# A helical minibinder against probable N-acetyltransferase 14

The starting design was a 71-residue minibinder that laid two helices and their connecting loop against probable N-acetyltransferase 14 from Marinobacter.

Target sequence: MNVEVSITEGRTEHLSEIRGLILEWGYSVNESQAREWLMALLESPSHQIWVAISDAAVVGWAVAERRISIRELFTSEITGLVVSANVRRAGVGRLLVQAVEDWSRAKGLSRVVVRSNVSRSESHGFYPSIGFEHAKTTHVYVKDLDGSTL

Starting binder: SRLEEALEELLHQQRRLTAREEYLALVKRIFASTGRLSPGHKRVTVRGAEEDVEKAKRNFAAAQEEYAEAQ

Helix 1 ran along target residues M39 to P45, and the loop reached target I70 and R71. Helix 2 lay against target K107 and G108 and formed salt bridges with target R66, K107 and E9.

Every structure and binding effect here was computed, and none was measured. Each design was built from, and compared with, the best so far, which we will call the incumbent. Substitutions always refer to the binder.

## The two helices and their loop

The first design combined R15→Q, V44→H, G48→Y and D52→W, and predicted affinity fell sharply. It could not be placed reliably on the target. Gone were the charges that R15 had paired with target E43, and D52 with target R66 and K107, while bulk had been added beside target K107 and G108. Any of these could have mattered.

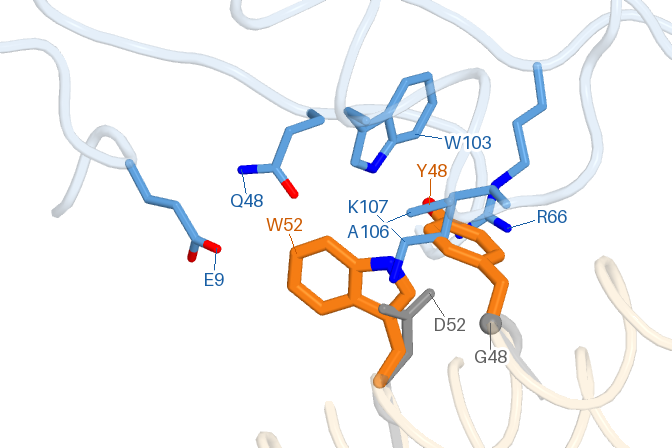
G48→Y and D52→W, overlaid on the earlier pose near target R66, A106 and K107, with old side chains gray, new ones orange and target residues blue. Only one of the repeated predictions is pictured each time, with dashes for its possible hydrogen bonds; some don't hold up in repeat predictions, and the text doesn't count them.

Next came Y23→W, R36→Y, V44→A and E51→I, with a steep fall in predicted affinity. W23 kept tyrosine's contacts with target P45 and R66, but in the loop, Y36 traded hydrogen bonds to the backbone of target I70 and R71 for packing against I70 and L73. A44 only grazed the target, and binder D52 lost its salt bridge to target R66. No single cause could be separated out.

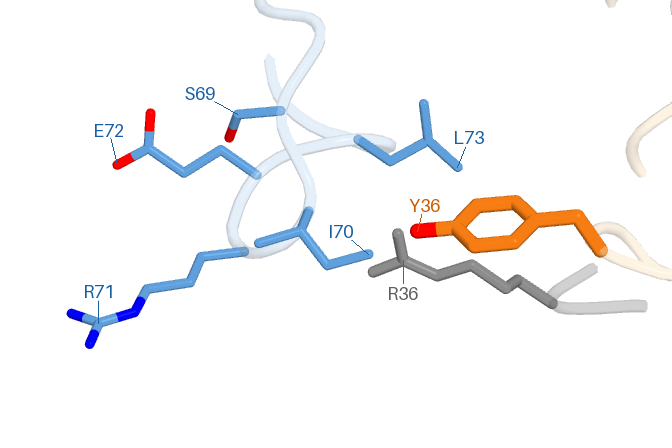
R36→Y beside target residues S69 to L73.

With Y23→Q alone, predicted affinity fell. Glutamine still reached target P45 and R66 from helix 1, but binder D52 again lost R66, and new contacts between binder T45 and target K107 did not compensate. The aromatic ring probably made a better cover for the proline.

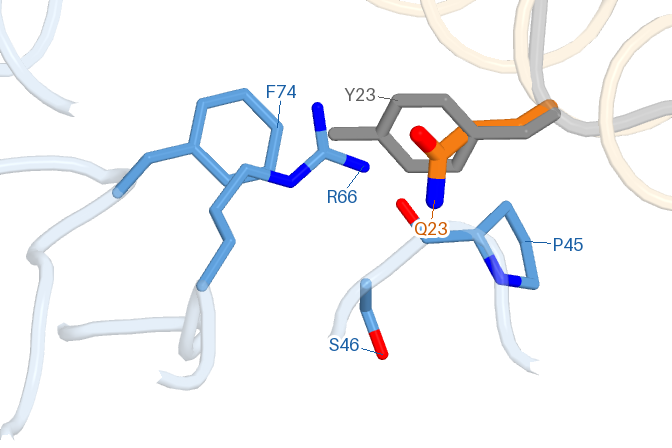
Y23→Q near target P45, S46 and R66.

T45→I raised predicted affinity. On helix 2, threonine had only brushed target K107 and G108, whereas isoleucine settled against G108, and binder L37 gained contact with target L73. Glycine leaves its backbone exposed, and a larger nonpolar neighbor plausibly covered it better. This design became the incumbent.

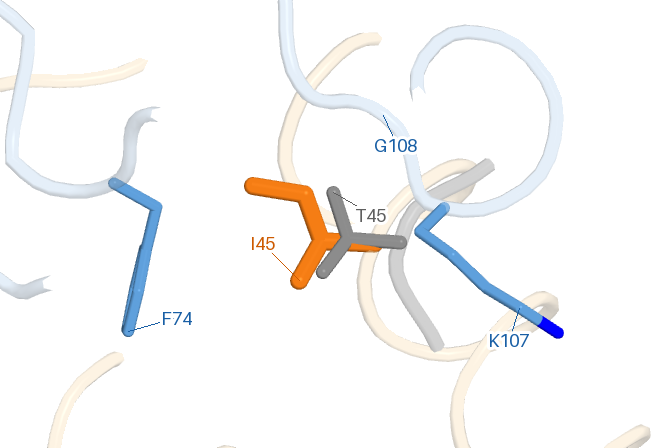
T45→I near target F74, K107 and G108.

When H12→I, T34→W, H41→N and K55→Y were made together, predicted affinity dropped. W34 found a hydrophobic patch at target I68, L73 and F74. However, I12 lost histidine's hydrogen bond to target E43, N41 lost the one to the G108 backbone, and Y55 reduced a salt bridge with target E9 to a hydrogen bond and packing. The polar losses may have outweighed the gains.

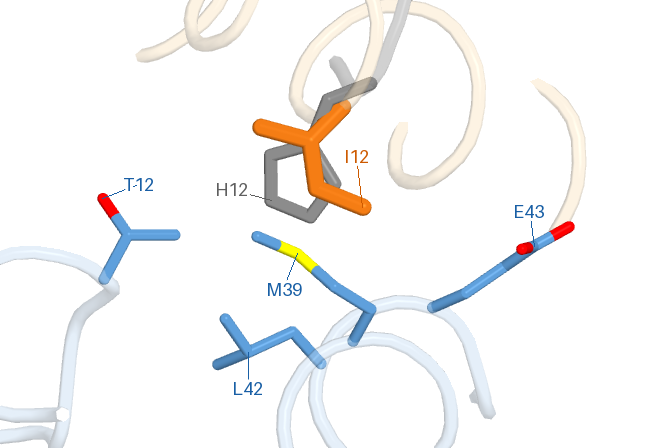
H12→I near target M39, L42 and E43.

After D52→Y, predicted affinity fell a long way, and no dependable binding pose emerged. Aspartate had bridged target R66 and K107 from helix 2. A bulky, neutral ring presumably suited that positively charged spot poorly, which would also fit the earlier design carrying tryptophan there.

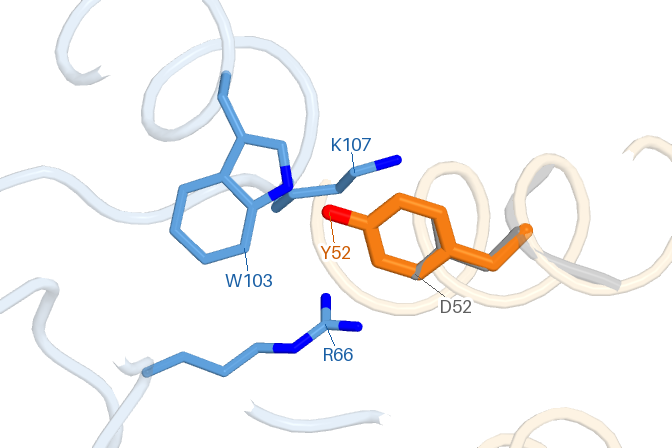
D52→Y, overlaid on the earlier pose near target R66, W103 and K107.

## Around target L73, F74 and G108

The following design carried Q14→E, L26→M, F31→L and A49→V, and its predicted affinity rose. Positions 14 and 26 made no lasting contact before or after, and V49 only skimmed target R66. L31 touched target F74 more lightly than phenylalanine had, while binder I30 now rested against L73 and F74. Binder Y23 gained target S46, though binder L37 lost L73. Repacking may explain the rise, but no substitution could be credited individually. All four passed into the new incumbent.

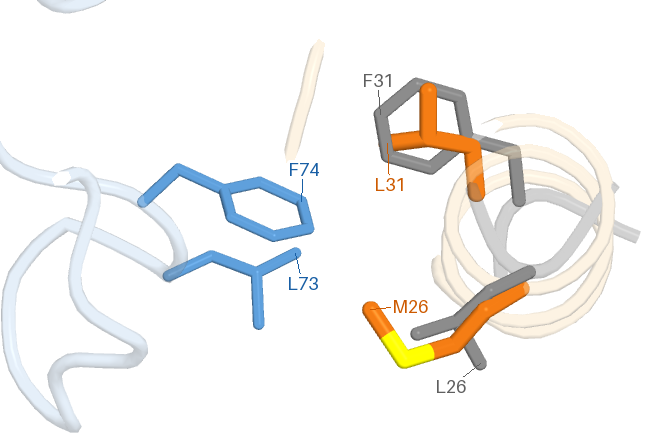
F31→L and L26→M, shown with target L73 and F74.

R20→N, I30→M, T34→V and G48→W together sent predicted affinity far down. M30 preserved the contacts with target L73 and F74, but V34 loosened on L73, and N20 lost arginine's hydrogen bonds to the backbone of target L42, E43 and S44. W48 engaged target A106 and K107, yet binder H41 lost its bond to target G108. Both the shortening at 20 and the bulk at 48 were plausible causes.

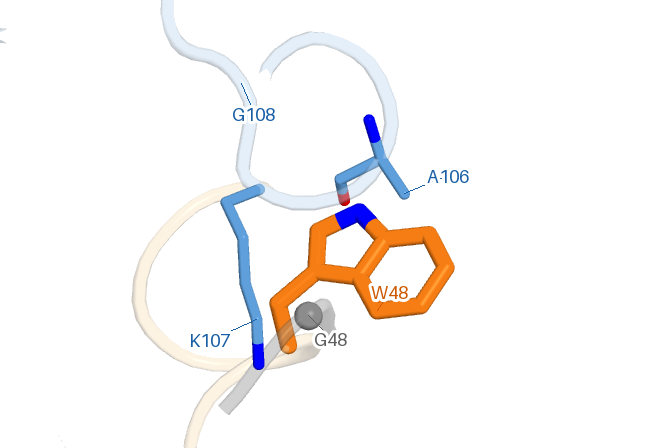
G48→W beside target A106, K107 and G108.

For L31→K, R36→M, H41→Y and D52→N, the fall in predicted affinity was large. With no trustworthy pose, the new contacts could not be read. The substitutions removed the arginine bonded to the target's I70–R71 backbone, the histidine bonded to target G108 and, once again, the negative charge at 52.

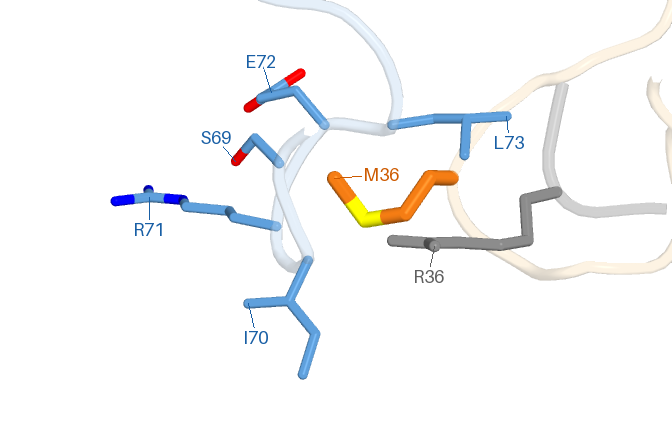
R36→M, overlaid on the earlier pose beside target S69 to L73.

## Helix 1 along target E43 and P45

R16→K left predicted affinity essentially unchanged, and the incumbent stayed. Lysine lost the hydrogen bond to the backbone of target L42 but still lay against L42 and E43. That bond was apparently dispensable when a long, positive side chain remained.

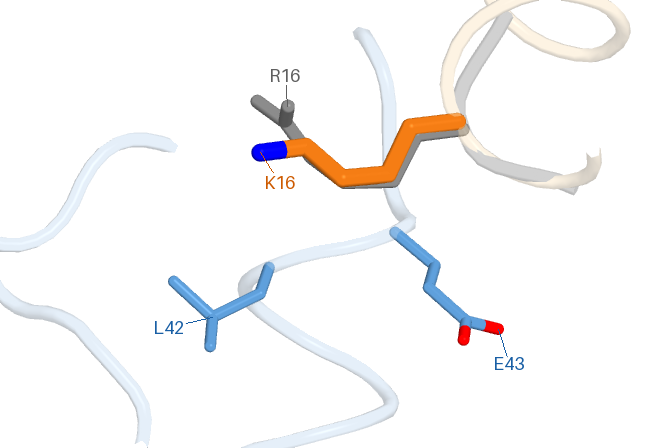
R16→K beside target L42 and E43.

A19→D lowered predicted affinity. Aspartate touched target P45 as alanine had, but its neighbors suffered: binder H12 lost its hydrogen bond to target E43, and R15 and R16 each lost some packing. A carboxylate was probably unwelcome against a nonpolar proline and near the acidic E43.

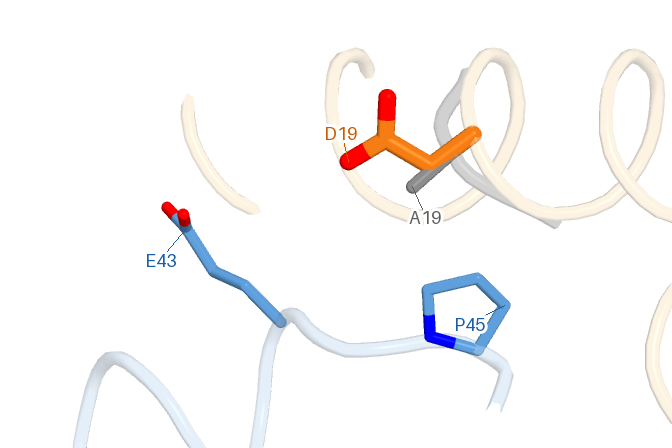
A19→D near target E43 and P45.

Then came Y23→E, and predicted affinity declined. Glutamate formed a salt bridge with target R66 and still met P45, but gave up S46. Farther off, binder H12 lost target E43 and binder T34 lost target L73. As with glutamine, a flexible polar chain seemed a poor replacement for the ring, even with a complementary charge.

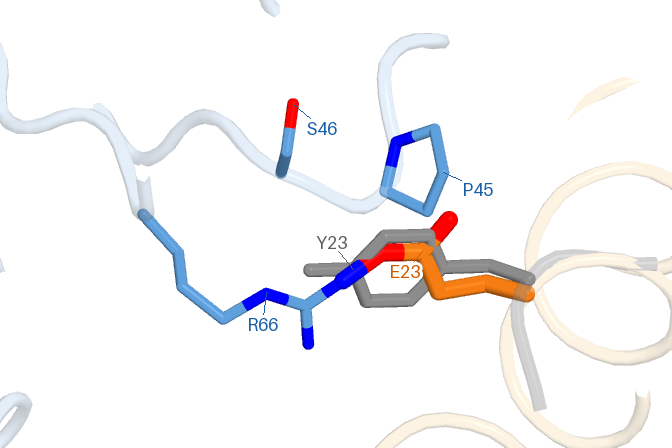
Y23→E near target P45, S46 and R66.

The combination of H12→R, R20→D, A25→K and R36→K also reduced predicted affinity. R12 lay against target M39 and E43 without histidine's hydrogen bond, K36 only brushed target I70, and position 25 stayed out of contact. D20, like asparagine before it, lost the backbone bonds to target L42 through S44, perhaps because it was too short.

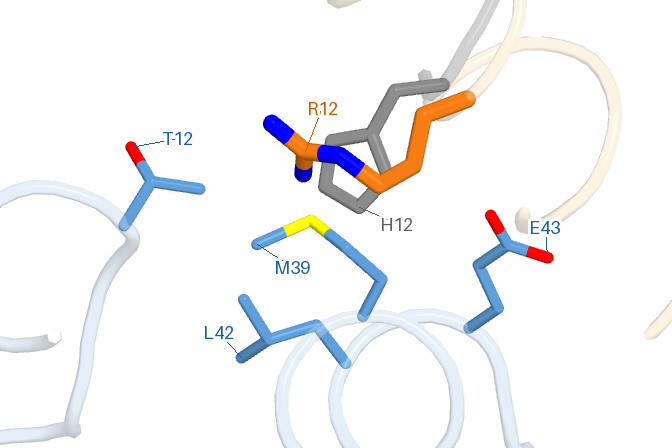
H12→R near target M39, L42 and E43.

## Polar contacts and packing across the interface

With R36→K on its own, predicted affinity held about level, so arginine was retained. Lysine kept the hydrogen bond to the backbone of target I70 and let go of R71. This suggested that the previous fall owed more to the other substitutions, or to their combination.

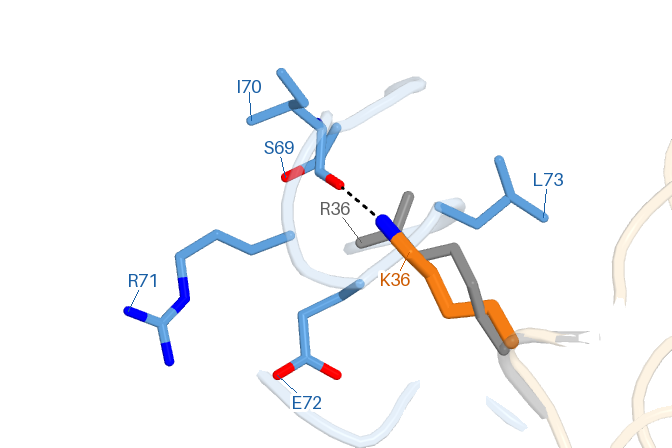
R36→K beside target S69 to L73.

R15→E made predicted affinity plunge. Arginine had lain against target E43 and formed a salt bridge with it, and glutamate now put one negative charge close to another. Turning attraction into repulsion was the likely cause.

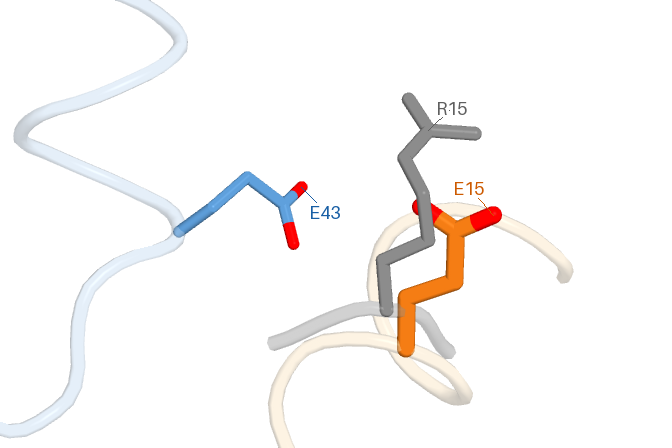
R15→E beside target E43.

I45→L made no appreciable difference to predicted affinity and was not carried forward. Leucine covered target G108 and also reached F74, so either branched hydrophobic side chain seemed adequate.

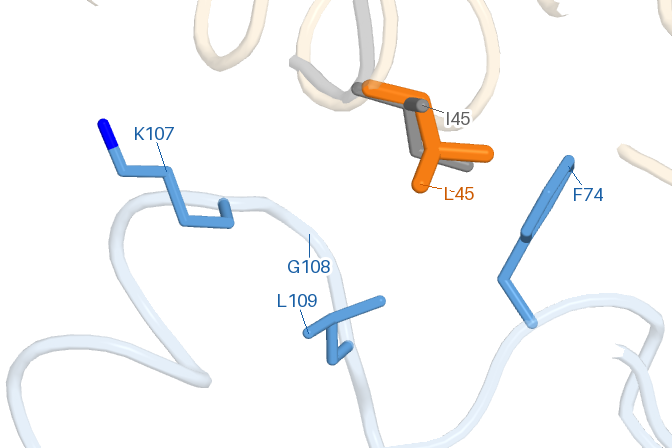
I45→L near target F74, K107, G108 and L109.

Under H12→N, R15→H, V49→L and K55→E, predicted affinity went down. L49 made firmer contact with target R66, but N12 lost the hydrogen bond to target E43, and H15 lost the salt bridge to it. E55 faced target E9 with a like charge where lysine had paired with it. These polar changes probably cost more than the packing returned.

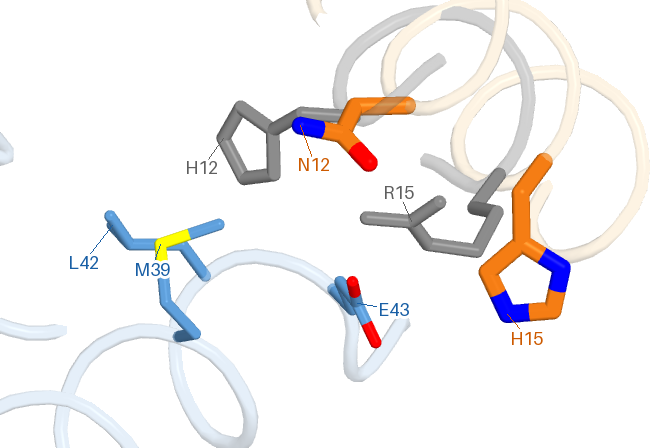
H12→N and R15→H near target M39, L42 and E43.

## The whole interface

The best design overall carried T45→I together with Q14→E, L26→M, F31→L and A49→V. Its predicted affinity was far above the starting design's, and its interface was modelled with confidence.

Final binder: SRLEEALEELLHQERRLTAREEYLAMVKRILASTGRLSPGHKRVIVRGVEEDVEKAKRNFAAAQEEYAEAQ

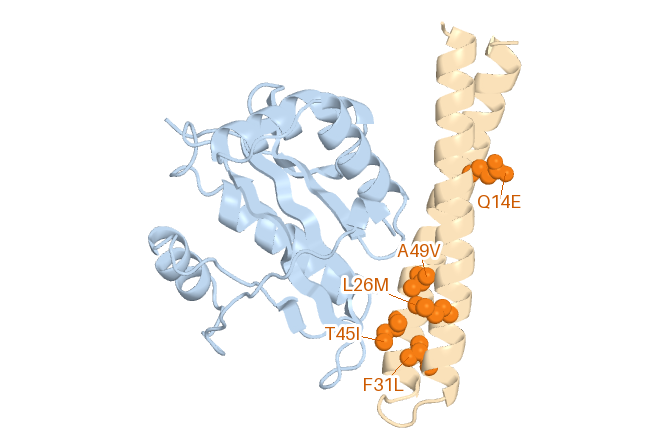
The final complex, with the target pale blue, the binder pale orange and side chains that differ from the start as orange spheres.

For this target, the predictions favored matched charges: arginine at binder position 15 facing target E43, and aspartate at 52 between target R66 and K107. Around target P45, they favored a small nonpolar residue at 19 and tyrosine at 23. Position 45 did well with isoleucine or leucine over target G108, and positions 16 and 36 accepted arginine or lysine.

The predictions also supported keeping binder H12 and R20 along target M39 to P45, I30 against target L73 and F74, H41 and G48 beside target K107 and G108, and K55 opposite target E9, although these were only ever changed in groups. They argued against acids near target E43, glutamine or glutamate at 23, and bulky neutral rings at 52, and they rarely rewarded extra packing that came at the expense of existing polar contacts.